Substitutions in a nanobody designed against a bacterial peroxiredoxin

The target was a bacterial thioredoxin-dependent peroxiredoxin, an enzyme that reduces peroxides. The site was a largely helical surface bordered by loops. Every statement about binding here rests on computed structures and their computed ranking, and none on experiment.

Target sequence: MPPAEPPVPIYPPADGRWAGLAAPFFAAPDQDDRLVALDSLAGRWVVLYFYPKDDTPGCTVEGREFTDLLPRFTDAGASVFGVSADSTASHRAFREKCSLAVDLLSDPAREMMKQYGAWVPPAEEGGRGRLVRCTFLIDPEGRVAHHWPAVNPAGHAAEVLAKLKELQGG

Starting nanobody sequence: QLQLVESGGGLVQAGGSMRLSCAASGFLDAYYTGWHRQAPGKQRELVAEIYGGRIEDDDSVKGRFTISRDNTKNTVYLQMNSLKVEDTAVYYCAAILKSSMRYRLYWGQGTQVTVSS

Co-folded model of the target and the binder:
């Protein structure tokens, strides 16, 4: 009988199909320099929303809307994290300036962004890469339950909450 | 650390009324305040909230429960009328504060409400 070892996923998946895959591992500091690791979130639903940069209009709208719905996410057993390449100090300032209660993870080396397919490298040497605004919903077993590959900030937090409740049978 | 402490729960007969209080240990300059509840074996759910000056209640308590806030006492209230057995739950107070205390979602420890038939 062959051993029951699951295959290790290759990230990002070449066909862009995330649902059912084990989510890529991450360990990143939040705005308070506290390490948040995927393994420490086992048993909870996790929302990861990748955004381009602190203190910009679209990122402010997205962070505010997730903050406004944070009590509902908590009711549903979900933790919510925004992810950008900004420093933890930048995240603290952004949260204070824009009244955000959502936690923000710092990915300055873009390790999370690359693993989650959120980073498009420059087309040519010396060019500028870009972040694709996208969101992942990860289930309590650490698998991707849903993926939004391209996000418009306005209305998105409500869209994520609705999908979460749908997946929970509601 | 800010603390939210619920009180006023207990046993009440169906059809009765009860008022819950949620006292903050410090200045309650909140953007969001709300009451949530968790019945045995169920997920926690919204009951009523004050959010950006708007008051909303959940359909399950429609017209029976009223959230209010007394800024002079740093206290949030939930007036519960026409209580039903299905209102039996642990009731939690929640707030998102505006201040140099870092914006965070705070929860109380909960107060039990038991509605007997």
């Amino acid at each position: 009988m062959p051993p029951a070892e699951p295959p290790v996923p290759i990230y990002p998946p070449a066909d862009g199909r995330w649902a059912g895959l084990a989510a890529p591992f991450f360990a990143a500091p939040d705005q308070d320099d506290r390490l948040v690791a995927l393994d420490s979130l086992a048993g909870r639903w996790v929302v990861l929303y990748f955004y381009p940069k602190d203190d910009t209009p679209g990122c402010t709208v997205e962070g505010r809307e997730f903050t406004d719905l944070l009590p509902r996410f908590t009711d549903a057993g979900a933790s919510v994290f925004g992810v950008s390449a900004d420093s933890t100090a930048s995240h603290r300032a952004f949260r204070e300036k824009c009244s955000l209660a959502v936690d923000l993870l710092s990915d300055p080396a873009r390790e999370m962004m690359k693993q989650y397919g959120a980073w498009v490298p420059p087309a040519e040497e010396g060019g500028r890469g870009r972040l694709v605004r996208c969101t992942f919903l990860i289930d309590p077993e650490g698998r991707v339950a849903h993926h939004w590959p391209a996000v418009n900030p306005a209305g998105h937090a409500a869209e994520v909450l609705a999908k979460l409740k749908e997946l929970q049978g509601g | 650390q800010l603390q939210l402490v619920e009180s006023g729960g207990g046993l009440v007969q169906a059809g009765g009324s009860m008022r819950l209080s949620c006292a903050a240990s410090g200045f309650l300059d909140a953007y969001y305040t709300g009451w949530h509840r968790q019945a045995p074996g169920k997920q926690r759910e919204l009951v009523a909230e004050i959010y950006g000056g708007r008051i909303e209640d959940d359909d399950s308590v429609k017209g029976r429960f009223t959230i209010s806030r007394d800024n002079t006492k740093n206290t949030v209230y939930l007036q519960m009328n026409s209580l039903k057995v299905e209102d039996t739950a642990v009731y939690y107070c929640a707030a998102i504060l505006k201040s140099s205390m870092r914006y965070r979602l705070y929860w109380g420890q909960g107060t039990q409400v038991t509605v007997s038939s």

On the target, the site comprised a helical stretch from R64 to A76, a helix end and loop from R95 to D103, and a loop bearing D32. Each design was made from the best design so far and compared with it, beginning with the starting nanobody.

The first design carried Y51H in CDR2, where the tyrosine had rested against target D68 and hydrogen-bonded to it. Predicted binding was greatly reduced. The variant could not be placed reliably on the target, possibly because the shorter histidine could not reach the aspartate.

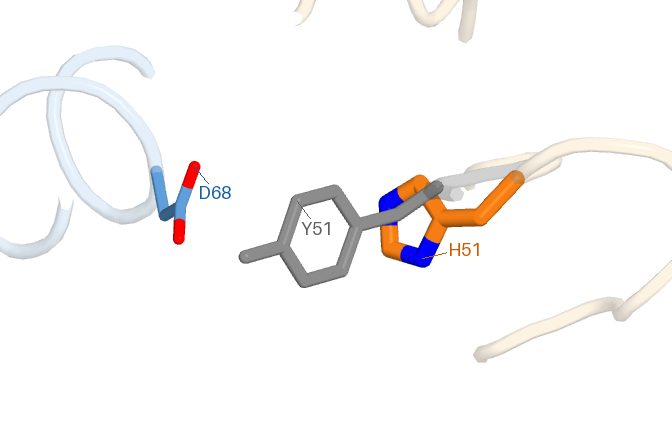
Y51H overlaid on the earlier pose, with the old side chain in gray, the new one in orange and target D68 in blue. Here and below, any dashes link polar atoms that lie close in one sampled model; the text follows the consensus of the predictions, so the two can differ.

In CDR3, Y103T replaced a tyrosine that lay against target S99 and A101 and hydrogen-bonded through its backbone to R95. The predicted effect was strongly negative, and no dependable complex emerged. Threonine could in principle keep a backbone bond, so loss of the ring's packing was the likelier cause.

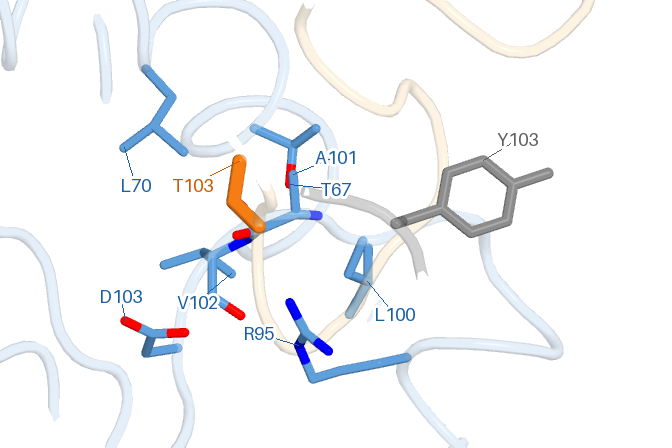
Y103T on the earlier pose, with target residues including L70, R95 and A101.

Y103N put a polar amide in place of the same ring beside target S99 and A101. This substitution was expected to reduce affinity sharply. Its contacts were uncertain, but asparagine probably covered too little of the target loop.

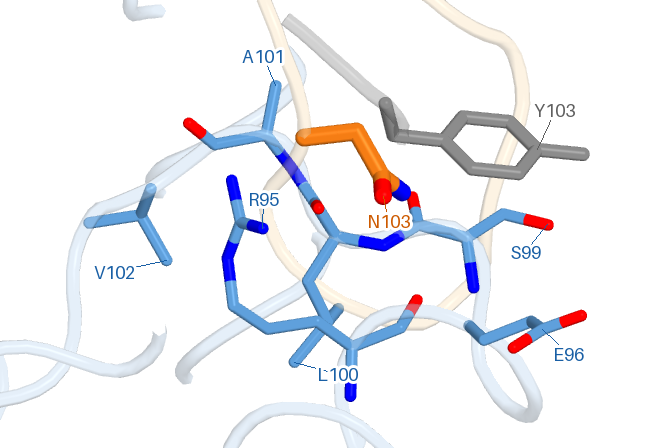
Y103N on the earlier pose, near target R95, S99 and A101.

Y103S exchanged that loop-contacting tyrosine for a small residue that also bears a hydroxyl. Predicted binding was much reduced, with no reliable placement. A hydroxyl so close to the backbone apparently could not stand in for the full side chain.

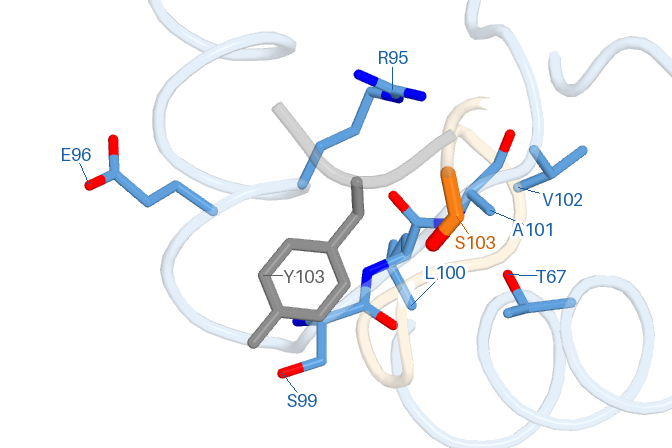
Y103S on the earlier pose, alongside target R95, S99 and A101.

In CDR1, Y32T altered a tyrosine that sat against target P71. The predicted effect was strongly negative, and the model settled on no convincing arrangement. Aromatic rings stack well on proline, an interaction that threonine presumably could not reproduce.

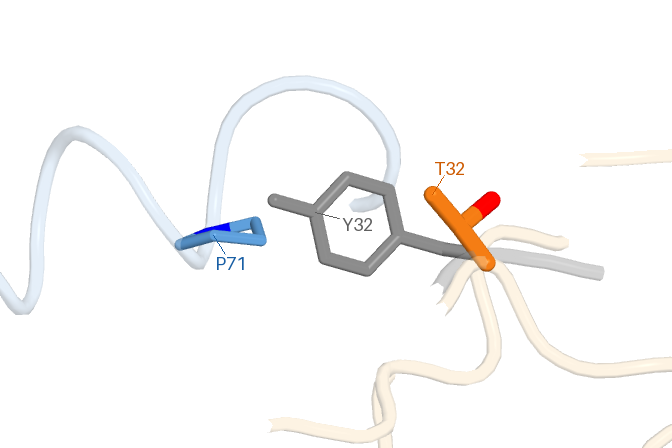
Y32T on the earlier pose, with target P71.

R104W replaced a CDR3 arginine that formed a salt bridge with target D32 while lying near the positively charged target R34. A large reduction in affinity was expected. No trustworthy contacts could be assigned; losing the charge pair, or accommodating a bulky indole, may have outweighed any relief from repulsion.

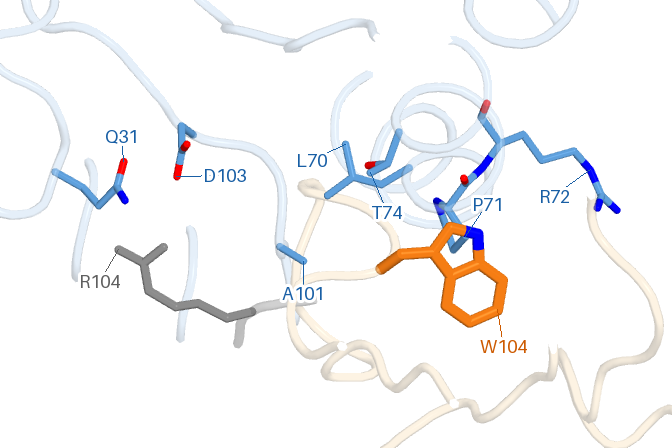
R104W on the earlier pose, with target residues including Q31, L70 and D103.

With Y51E, a carboxylate took the place of the tyrosine bonded to target D68. Predicted binding was severely reduced. The geometry was left unresolved, although repulsion between the glutamate and the aspartate was a plausible cause.

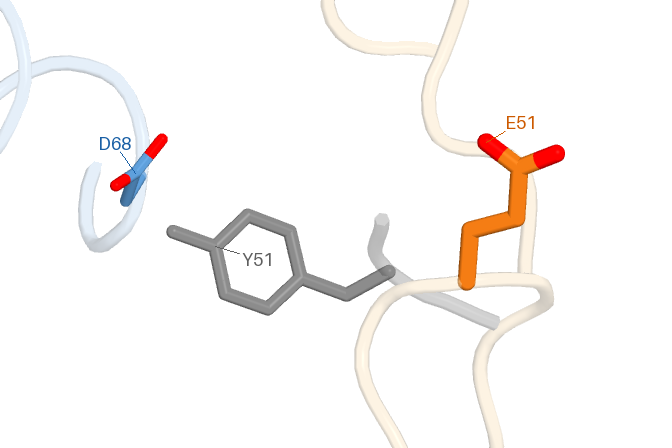
Y51E on the earlier pose, with target D68.

Y103A trimmed the side chain lying on target S99 and A101 to a methyl group. The predicted effect was strongly negative, with no well-defined complex. Since a small nonpolar residue fared like the polar ones, the missing ring seemed to matter more than the polarity of its replacement.

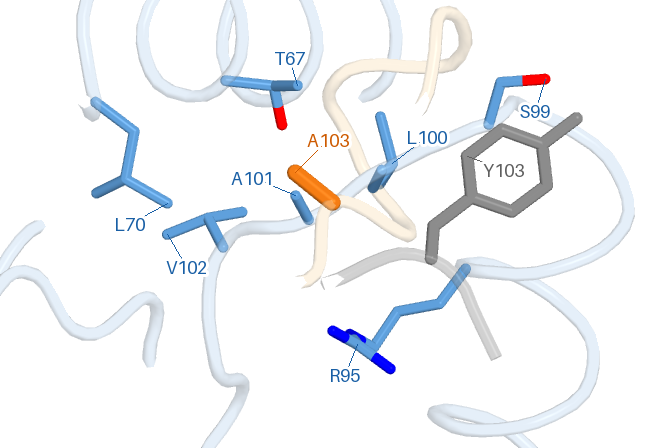
Y103A on the earlier pose, near target R95, S99 and A101.

R102L changed another CDR3 arginine that paired with target D32 and lay close to target R34. The substitution was expected to reduce affinity greatly. Without a credible pose, the cost of losing a polar contact could not be separated from that of putting a hydrophobic group among charged residues.

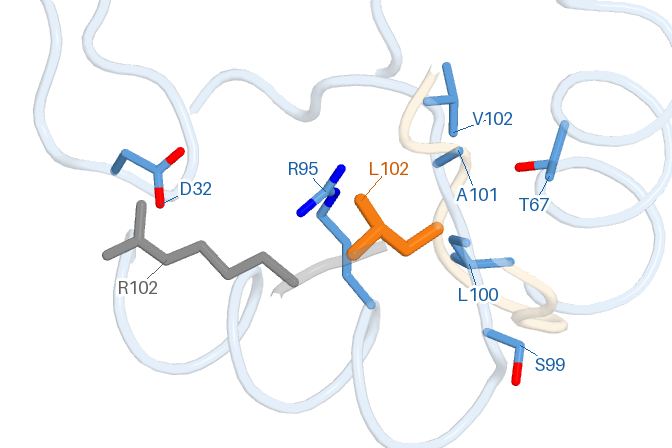
R102L on the earlier pose, with target residues including D32, R95 and A101.

In CDR1, Y31M replaced a tyrosine that leaned on target R64 and hydrogen-bonded to both R64 and D68. Predicted binding was improved, and this became the best design so far. The methionine lay against target S99 instead, while binder Y51 gained a hydrogen bond to target R64. The flexible side chain may have fitted better beside the loop, with Y51 partly compensating for the lost polar contacts.

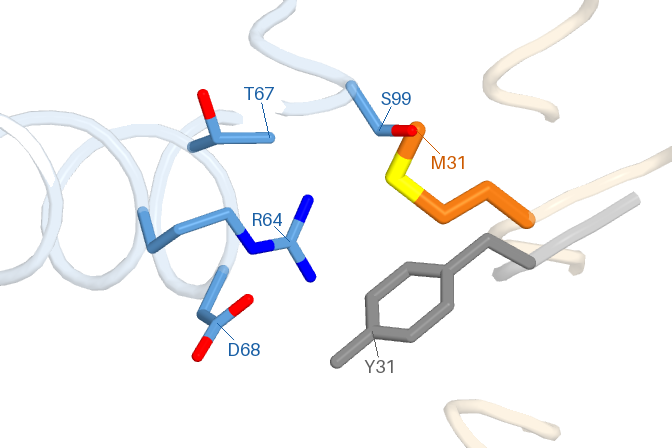
Y31M with target R64, T67, D68 and S99.

On the Y31M background, D57Y changed a CDR2 aspartate that had no consistent contact with the target. The predicted effect was positive, and the substitution was carried forward. The tyrosine made no lasting contact either, so the contacts did not explain the gain.

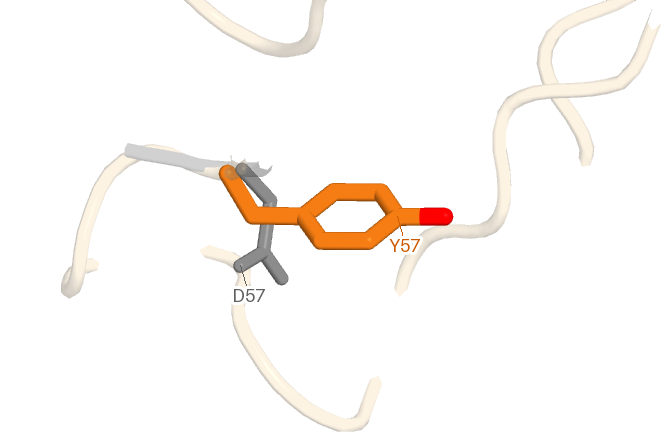
D57Y, with no target residue close enough to be drawn.

In the design carrying Y31M and D57Y, Y103E placed an acid where the ring had met target S99 and A101. Predicted binding was greatly reduced, and the binding mode became uncertain. Glutamate, though longer than the earlier replacements, likewise lacked the broad flat face that this position appeared to need.

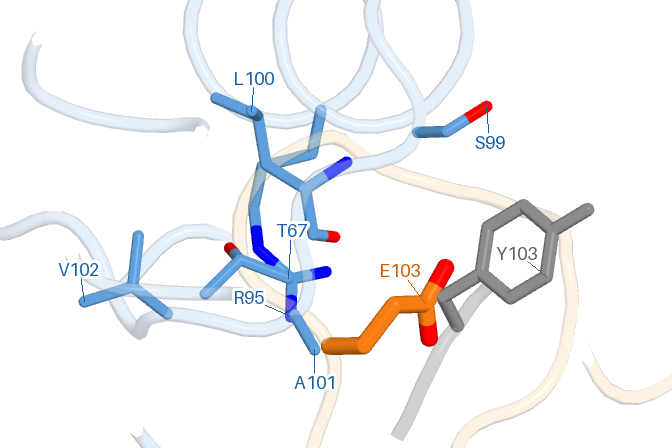
Y103E on the earlier pose, beside target R95, S99 and A101.

Y32L, on the same background, offered target P71 an aliphatic partner in place of the tyrosine. Affinity was expected to be much reduced, and no reliable complex was obtained. Together with Y32T, this suggested that hydrophobicity alone was insufficient and that the tyrosine's shape or reach mattered.

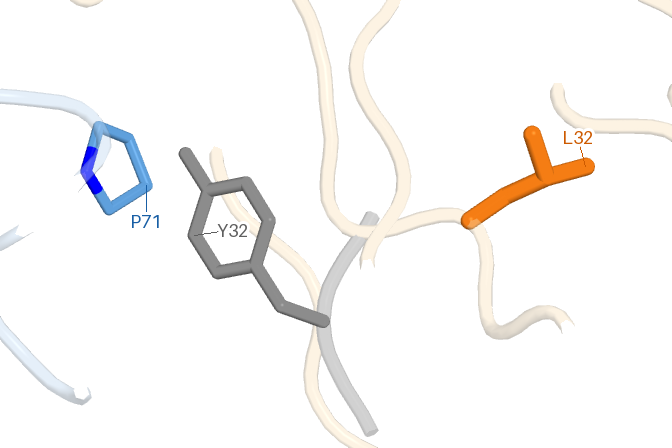
Y32L on the earlier pose, with target P71.

Y51R replaced the tyrosine that now hydrogen-bonded to target R64 and D68 and rested on the latter. The substitution was expected to enhance affinity, and it joined Y31M and D57Y. The arginine kept the packing against D68, formed a salt bridge with it and hydrogen-bonded to its backbone. The bond to R64 disappeared, as did a contact between binder R102 and target R92. A long, positive hydrogen-bond donor probably suited D68, consistent with the poor predictions for the shorter histidine and the negative glutamate.

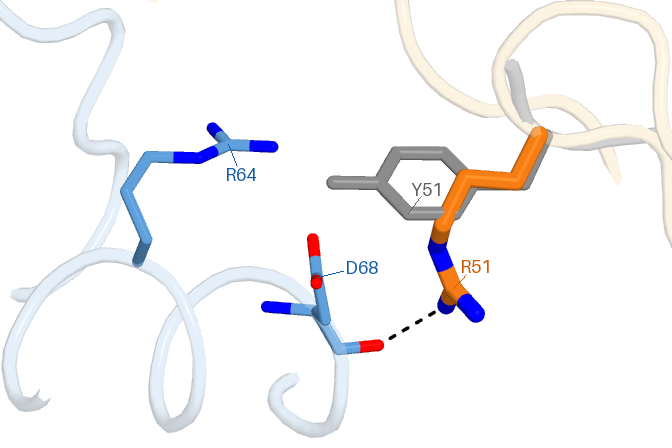
Y51R with target R64 and D68.

R102S was then added, removing an arginine that formed a salt bridge with target D32. Predicted binding was improved, and the substitution was kept. The serine hydrogen-bonded to target R95, while binder Q43 lost a hydrogen bond to target K165. The salt bridge was thus dispensable here, perhaps because binder R104 still paired with D32. Serine may have differed from leucine by offering a polar contact, although the two were tested on different backgrounds.

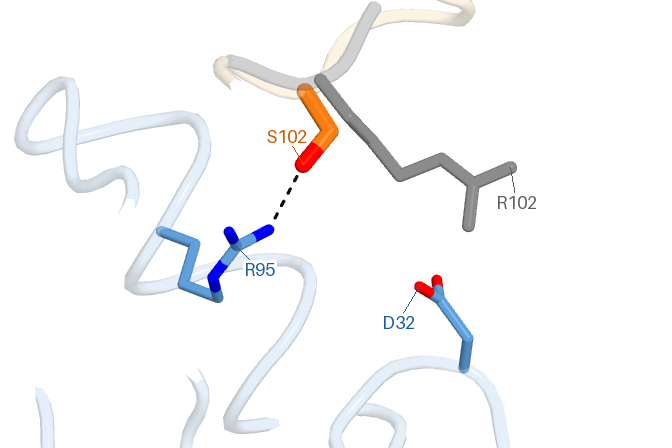
R102S with target D32 and R95.

The best design overall combined Y31M, Y51R, D57Y and R102S. Its predicted binding was greatly improved over that of the starting nanobody, and its interface was modelled with confidence.

Final nanobody sequence: QLQLVESGGGLVQAGGSMRLSCAASGFLDAMYTGWHRQAPGKQRELVAEIRGGRIEYDDSVKGRFTISRDNTKNTVYLQMNSLKVEDTAVYYCAAILKSSMSYRLYWGQGTQVTVSS

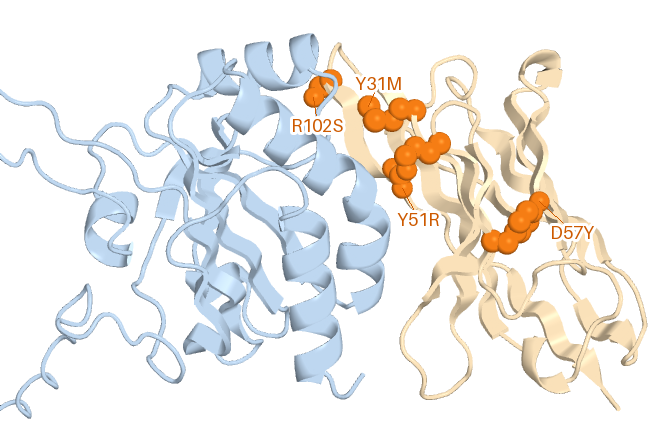
The whole final complex, with the target in pale blue, the nanobody in pale orange and the side chains that differ from the start as orange spheres.

Overall, the predictions favored tyrosine at binder position 32, against target P71, and at 103, against target S99 and A101. They also favored arginine at 51 and 104, paired with target D68 and D32 respectively, a flexible methionine at 31 beside target S99, and a small polar serine at 102 beside target R95. Tyrosine was preferred to aspartate at 57 for reasons that remained unclear.

Other binder residues supported the modelled interface but were never varied. H36, I96, L105 and W107 gathered around target P71, while R44 and E49 formed salt bridges with target D75 and R72, respectively. The predictions argued against small or acidic replacements at binder position 103, threonine or leucine at 32, histidine or glutamate at 51, and the hydrophobic substitutions of leucine at 102 and tryptophan at 104.